The target was the addiction module toxin RelE.

Target sequence: MQRRGELLPRARKDLEALPLSIQDQIIAKIELLRDFPELGPAMVDAFQGYRAILAAKNSYRVVYRILADDLVEVAYIRQCARQTRLRLVRGKE

Starting nanobody, numbered sequentially along the chain: QLQLVESGGGLVQAGGSMRLSCAASRNILYGNRGWHRQAPGKQRELVAKIRGLKTSYADSVKGRFTISRDNTKNTVYLQMNSLKVEDTAVYYCAAREPLETETYWGQGTQVTVSS

Predicted starting complex, target first:
């Protein structure tokens, strides 16, 4: 039986702000967590207890955790290259 | 809670066309949306499914039915062309949020195809 889960309000908001084609790729990857909740490696330090998977050609990181009874909770979604994109815009004054 | 309301059913001649609509009471974040149908004395069967940009269809309707969505209206459509008498059934829309196991169903709308 596939595991239950949900996206937290932050994760839903993060997805809703993205282009539809990107949302589709991220959701397809998130759905894999129903069958493979340990797909993402465990995070460390301040994010202990969380896991992350990459989606949309490794452009986005989906942060989630596995709760009691193997419930999957997606906490938020963050663009992997966001800081790089800011630098690429322009370093000029 | 999430409510789904079907509309657009009715009586149509064989060879004709009809479009069903399924409005959701709130935004459904790119979950599985779909259409099923149940003819008298038969089990409910999947007709068409859409998740994001990907669609799939039962073999019996491929090339005749098209599922689509309008996210600004929280609505999914089923365009049914070249209708046959065997398409006669109650059509139900279905939705599921990502990661959730519960499927939400509409009340159903009758489609009757006369020869």
């Amino acid at each position: 039986m596939q595991r239950r889960g949900e996206l937290l309000p932050r994760a839903r908001k993060d997805l809703e702000a993205l282009p539809l084609s990107i949302q589709d790729q991220i959701i397809a990857k998130i759905e894999l967590l129903r069958d493979f909740p340990e797909l993402g490696p465990a995070m460390v330090d301040a994010f202990q207890g969380y896991r992350a998977i990459l989606a949309a050609k490794n452009s986005y990181r989906v942060v989630y955790r596995i709760l009691a009874d193997d419930l999957v909770e997606v906490a938020y979604i963050r663009q992997c290259a966001r800081q790089t994109r800011l630098r690429l815009v322009r370093g000029k004054e | 809670q999430l409510q789904l309301v079907e509309s657009g059913g009715g009586l149509v001649q064989a060879g004709g066309s009809m479009r069903l609509s399924c409005a959701a009471s709130r935004n459904i974040l790119y979950g599985n949306r779909g259409w099923h149908r149940q003819a008298p004395g038969k089990q409910r069967e999947l007709v068409a499914k859409i998740r994001g940009l990907k669609t799939s269809y039962a073999d019996s309707v491929k090339g005749r039915f098209t599922i689509s969505r309008d996210n600004t209206k929280n609505t999914v459509y089923l365009q049914m062309n070249s209708l046959k008498v065997e398409d006669t059934a109650v059509y139900y829309c279905a939705a599921r949020e990502p990661l959730e196991t519960e499927t939400y169903w509409g009340q159903g709308t009758q489609v009757t195809v006369s020869s």

All structures and outcomes described here were computed and remain unverified by experiment.

## Variant 1

When tryptophan in place of Tyr30, valine in place of Gly52 and glutamine in place of Glu100 were introduced into the starting nanobody, predicted binding improved greatly. Tyr30 had rested on RelE's Leu20 and Ile27; the larger indole spanned target Leu7, Arg12, Leu15, Glu16 and Ile27 and hydrogen-bonded to Gln23. Val52 covered target Leu20 and Asp24, while Gln100 reached target Arg3. Greater burial plausibly explained the gain, although no mutation was isolated. All three were carried forward.

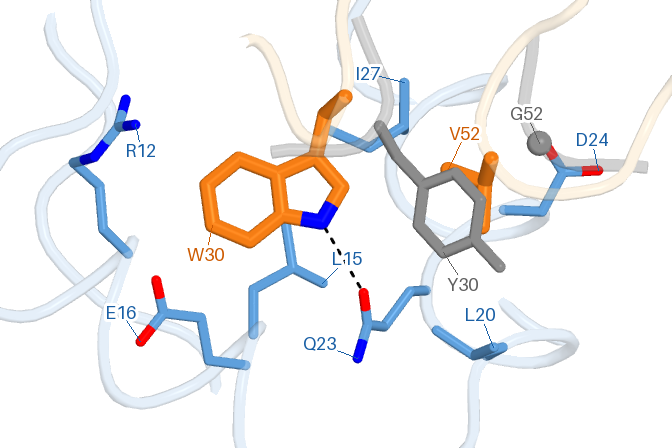
Tryptophan in place of Tyr30 and valine in place of Gly52 (old gray, new orange), with target Leu15, Leu20 and Ile27 (blue). The close-ups each come from a single predicted structure, whose polar contacts are dashed; a bond that most other predictions lack is treated as absent in the text.

## Variant 2

Aspartate in place of Leu53 with methionine in place of Leu99 was expected to weaken binding greatly relative to variant 1. Asp53 lost the hydrophobic contact with target Leu20. Met99 reached target Leu7 and Val72 but gave up a backbone hydrogen bond to Arg4. The nanobody shifted, and its Trp30 left target Leu7, Arg12 and Leu15.

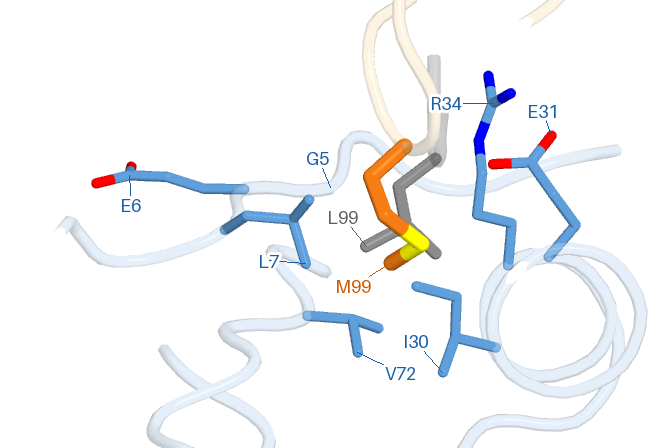
Methionine in place of Leu99, with target Gly5, Leu7 and Val72.

## Variant 3

With tyrosine in place of both Trp30 and Gln100, and tryptophan in place of Thr101, predicted recognition was far poorer. Beyond Trp30's broad footprint, Gln100 had touched target Arg3, and Thr101 target Arg4 and Arg34. The variant could not be placed reliably, so its contacts offered no explanation.

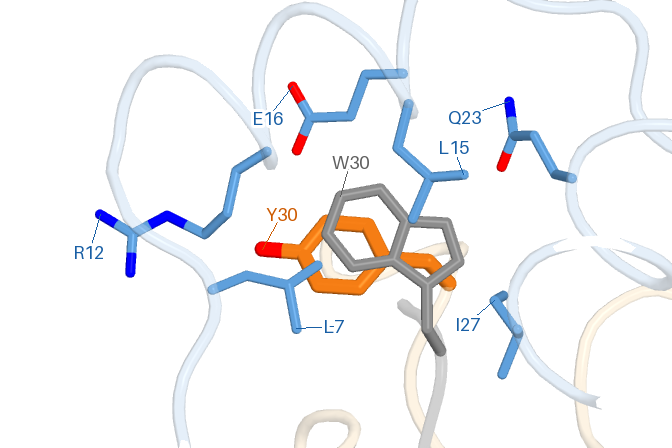
Tyrosine in place of Trp30, with target Leu7, Leu15 and Ile27.

## Variant 4

The modelled interface with tyrosine in place of Trp30, methionine in place of Arg51 and phenylalanine in place of Val52 was far worse than that of the best design so far. Tyr30 retained only target Ile27, Met51 lost the salt bridge to target Asp24, and Phe52 left target Leu20 and Asp24 for Ile27. Both packing and charge pairing apparently suffered.

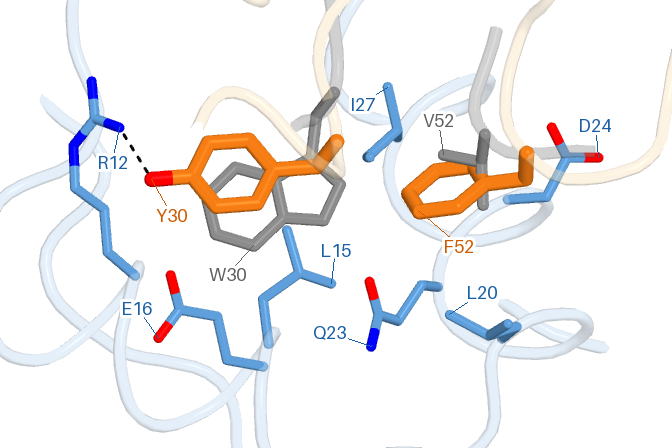
Tyrosine in place of Trp30 and phenylalanine in place of Val52, with target Leu20, Asp24 and Ile27.

## Variant 5

Per the model, tyrosine in place of Arg96 with leucine in place of Thr101 probably impaired recognition severely. Arg96 had formed a salt bridge with target Glu31, despite lying near RelE's positive Arg34. Removing that pairing may have mattered, but no dependable structure emerged.

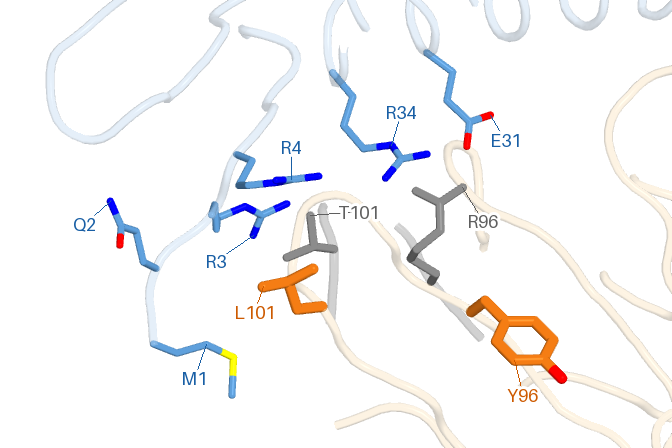
Tyrosine in place of Arg96 and leucine in place of Thr101, with target Arg4, Glu31 and Arg34.

## Variant 6

When asparagine was introduced in place of both Val52 and Arg96, with histidine in place of Leu99, predicted binding fell sharply. Leu99 had paired its backbone with target Arg4 and Gly5 and nestled against Ile30 and Leu33. Polar histidine may have suited these greasy neighbours poorly, although the new arrangement was uncertain.

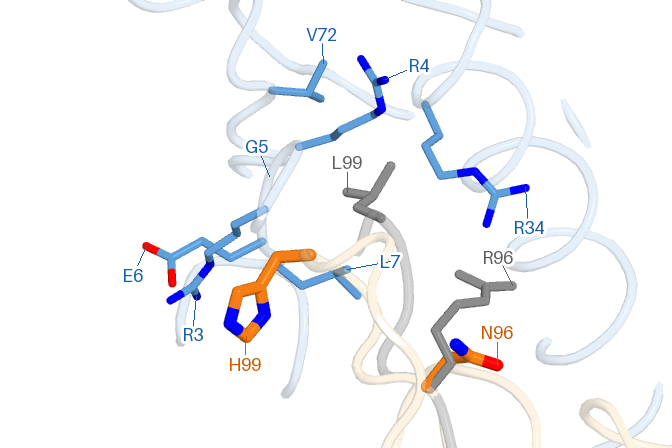
Histidine in place of Leu99 and asparagine in place of Arg96, overlaid on the earlier pose with target Arg4, Gly5 and Arg34.

## Variant 7

Aspartate in place of Lys54, tryptophan in place of Leu99 and glutamine in place of Thr101 were expected to weaken binding greatly. Lys54 had grazed target Asp24, which could repel an aspartate, and tryptophan may have crowded the leucine's site. Without a trustworthy structure, both explanations remained conjecture.

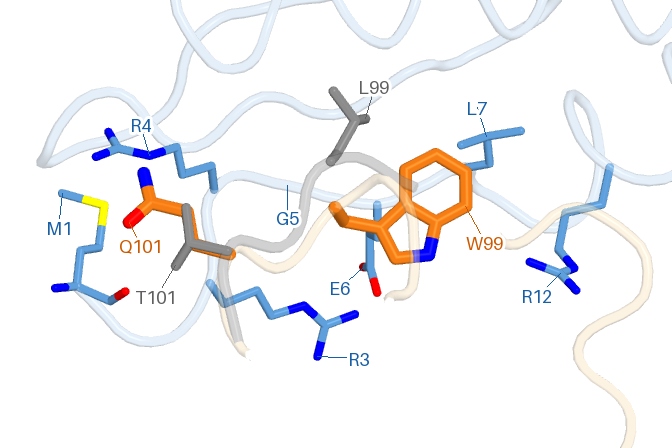
Tryptophan in place of Leu99 and glutamine in place of Thr101, with target Arg4, Gly5 and Leu7.

## Variant 8

With leucine in place of Arg51 and isoleucine in place of Leu53, predicted recognition was essentially unchanged. The salt bridge to target Asp24 disappeared, but the nanobody backbone at positions 52 to 54 gained hydrogen bonds to that residue, perhaps compensating. Ile53 preserved contact with target Leu20. Variant 1 remained the best design so far.

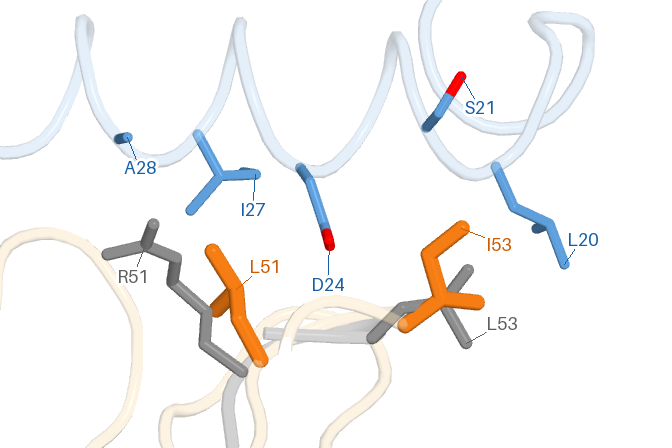
Leucine in place of Arg51 and isoleucine in place of Leu53, with target Leu20, Asp24 and Ile27.

## Variant 9

The computed interface with phenylalanine in place of Leu29, glycine in place of Lys54 and tryptophan in place of Leu99 was far worse than variant 1's. Leu29 had leaned on target Glu16, and Leu99 on target Ile30 and Leu33. Excess bulk was again a possible cause, but the nanobody's position was unresolved.

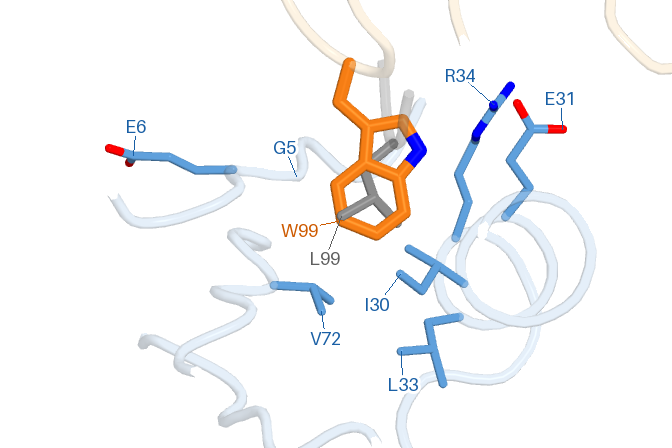
Tryptophan in place of Leu99, with target Ile30, Leu33 and Arg34.

## Variant 10

Per the model, threonine in place of Lys54 with leucine in place of Pro98 probably enhanced recognition. Both original residues had only brushed RelE. Thr54 hydrogen-bonded to target Asp24 through backbone and side chain, while Leu98 lay against target Leu7, Ile27, Ile30 and Glu31. The hydroxyl plausibly suited the carboxylate, and leucine the largely nonpolar patch. Both mutations were carried forward.

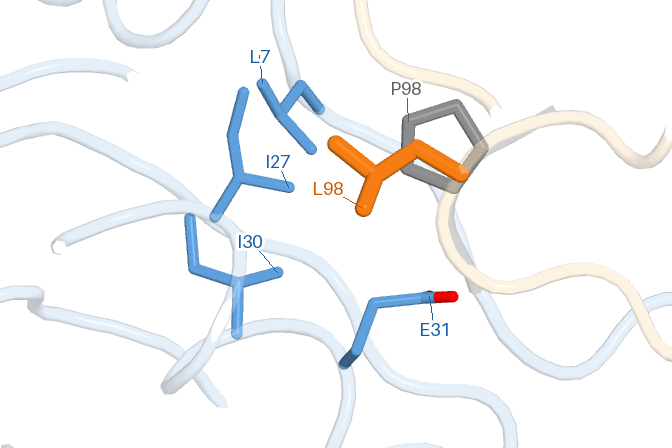
Leucine in place of Pro98, with target Leu7, Ile27, Ile30 and Glu31.

## Variant 11

When methionine in place of Arg33, glutamine in place of Arg51 and asparagine in place of Ser56 were added to variant 10, predicted binding improved. Gln51 traded the salt bridge with target Asp24 for a hydrogen bond to Glu31, still touching Ile27. Nanobody positions 33 and 56 made no persistent contact before or after, although indirect contributions could not be excluded. All three mutations were retained.

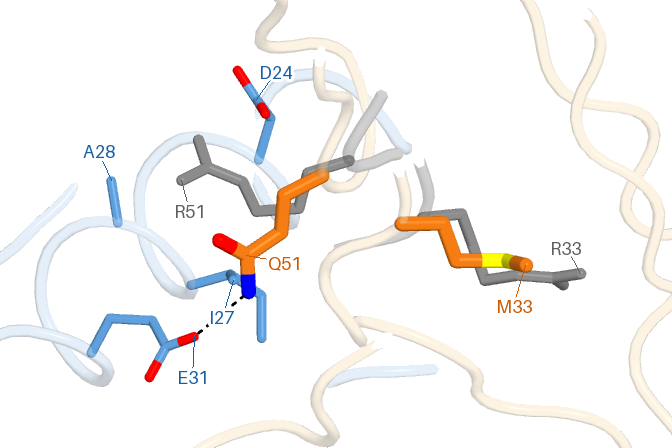
Glutamine in place of Arg51 and methionine in place of Arg33, with target Asp24, Ile27 and Glu31.

## Variant 12

Tyrosine in place of Trp30, glycine in place of Val52 and isoleucine in place of Thr103 were expected to weaken binding greatly relative to variant 11. Tyr30 kept only target Leu15 and Ile27, and Gly52, lacking a side chain, lost target Leu20 and Ile27. Nanobody position 103 stayed outside the interface, suggesting that the two reversions were responsible.

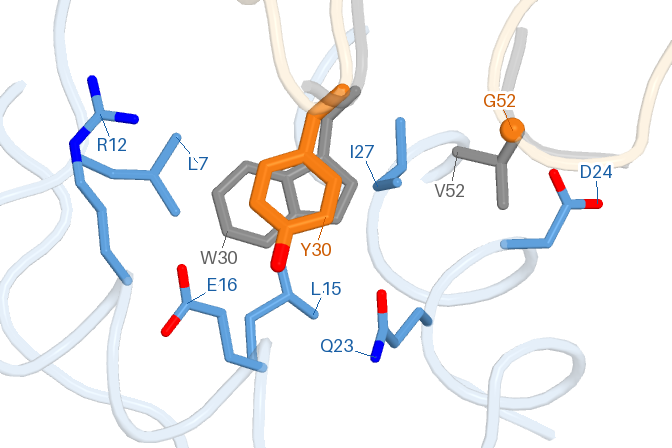
Tyrosine in place of Trp30 and glycine in place of Val52, with target Leu15, Asp24 and Ile27.

## Variant 13

With tyrosine in place of Leu53 and tryptophan in place of Gln100, predicted recognition was poorer. Tyr53 preserved most of leucine's contacts. Trp100 reached target Gln2 but lost the amide's hydrogen bond to the backbone of target Gly5. The nanobody's Gln51 also disengaged from target Ile27 and Glu31, possibly adding to the cost.

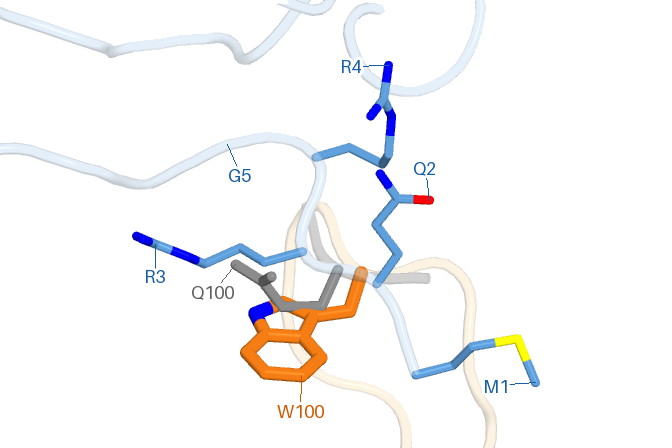
Tryptophan in place of Gln100, with target Gln2, Arg3 and Gly5.

## Variant 14

The modelled interface with threonine in place of Leu98 and glutamine in place of Leu99 was far worse than that of the best design so far. Together the leucines had covered target Leu7, Ile27, Ile30 and Leu33. Polar replacements presumably matched this surface badly, although no reliable complex was obtained.

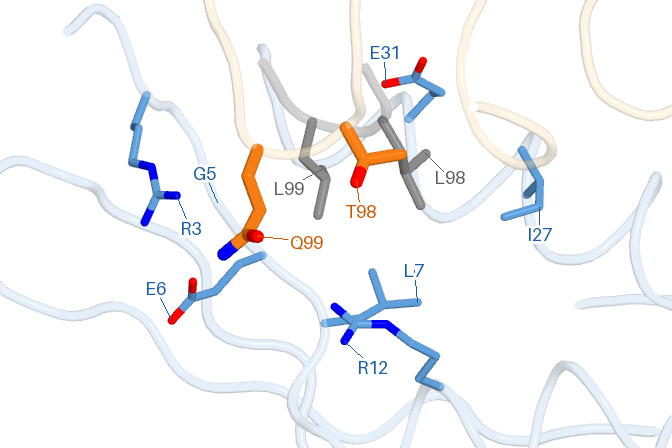
Threonine in place of Leu98 and glutamine in place of Leu99, overlaid on the earlier pose with target Leu7 and Ile27.

## Variant 15

Per the model, arginine in place of Leu29, serine in place of Arg96 and histidine in place of Thr101 probably impaired recognition severely. Ser96 lost the salt bridge to target Glu31, and His101 the hydrogen bond to the backbone of target Gln2. The nanobody's Gln51 also lost its bond to Glu31. A new salt bridge from Arg29 to target Asp24 apparently could not compensate.

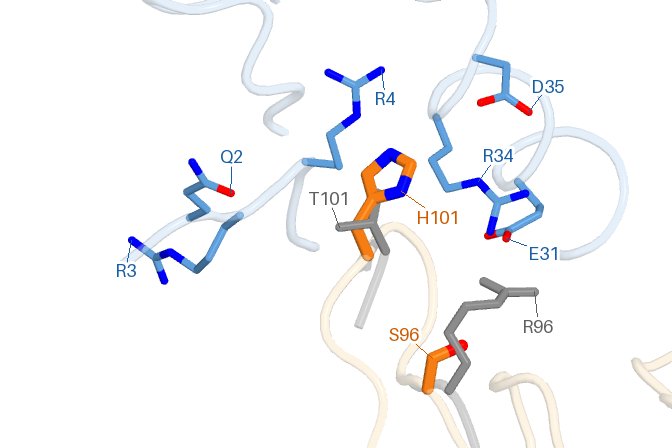
Serine in place of Arg96 and histidine in place of Thr101, with target Gln2, Glu31 and Arg34.

## Variant 16

When tyrosine in place of Trp30, leucine in place of Gln51 and glycine in place of Val52 were introduced, predicted binding weakened greatly. Tyr30 kept the hydrogen bond to target Gln23 but lost Leu7, Arg12 and Glu16. Leu51 could not hydrogen-bond to target Glu31, and Gly52 scarcely reached RelE. Reduced packing again seemed a likely contributor.

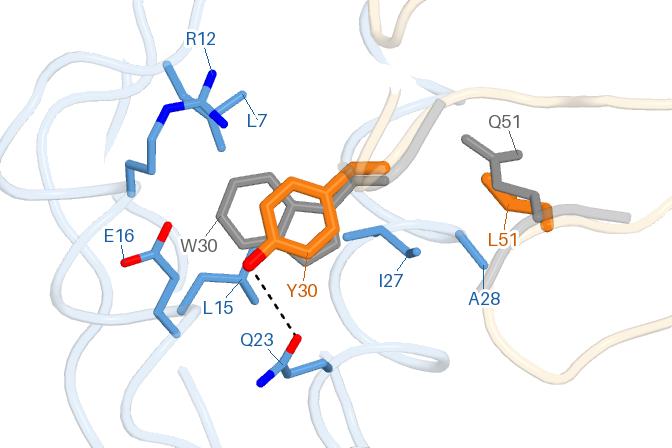
Tyrosine in place of Trp30 and leucine in place of Gln51, with target Leu15, Gln23 and Ile27.

## The resulting design

Variant 11 was the best overall, with a confidently modelled interface and far better predicted binding than the starting nanobody.

Its sequence was: QLQLVESGGGLVQAGGSMRLSCAASRNILWGNMGWHRQAPGKQRELVAKIQVLTTNYADSVKGRFTISRDNTKNTVYLQMNSLKVEDTAVYYCAARELLQTETYWGQGTQVTVSS

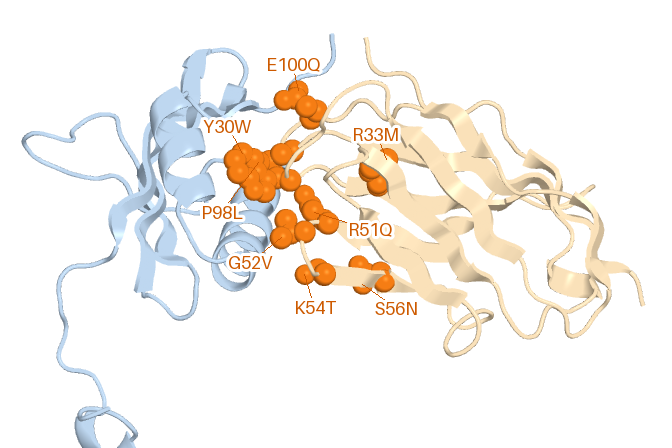
The final complex, with RelE pale blue, the nanobody pale orange and mutated side chains as orange spheres.

The predictions favored broad hydrophobic coverage of RelE: a large indole at nanobody position 30 across target Leu7, Leu15 and Ile27, aliphatic residues at 52 and 53 over target Leu20, and leucines at 98 and 99 around target Ile30, the latter also pairing its backbone with target Arg4 and Gly5.

Around this core, they favored polar partners: Thr54 for target Asp24, Gln51 and positively charged Arg96 for target Glu31, and Gln100 and Thr101 for RelE's N-terminal backbone. A salt bridge from nanobody position 51 appeared dispensable.

Because mutations were always combined, individual preferences remained inferences. Within that limit, the predictions favored avoiding tyrosine at nanobody position 30, glycine at 52, aspartate at 53, aromatics at 100, and replacement of Arg96, Leu99 or Thr101.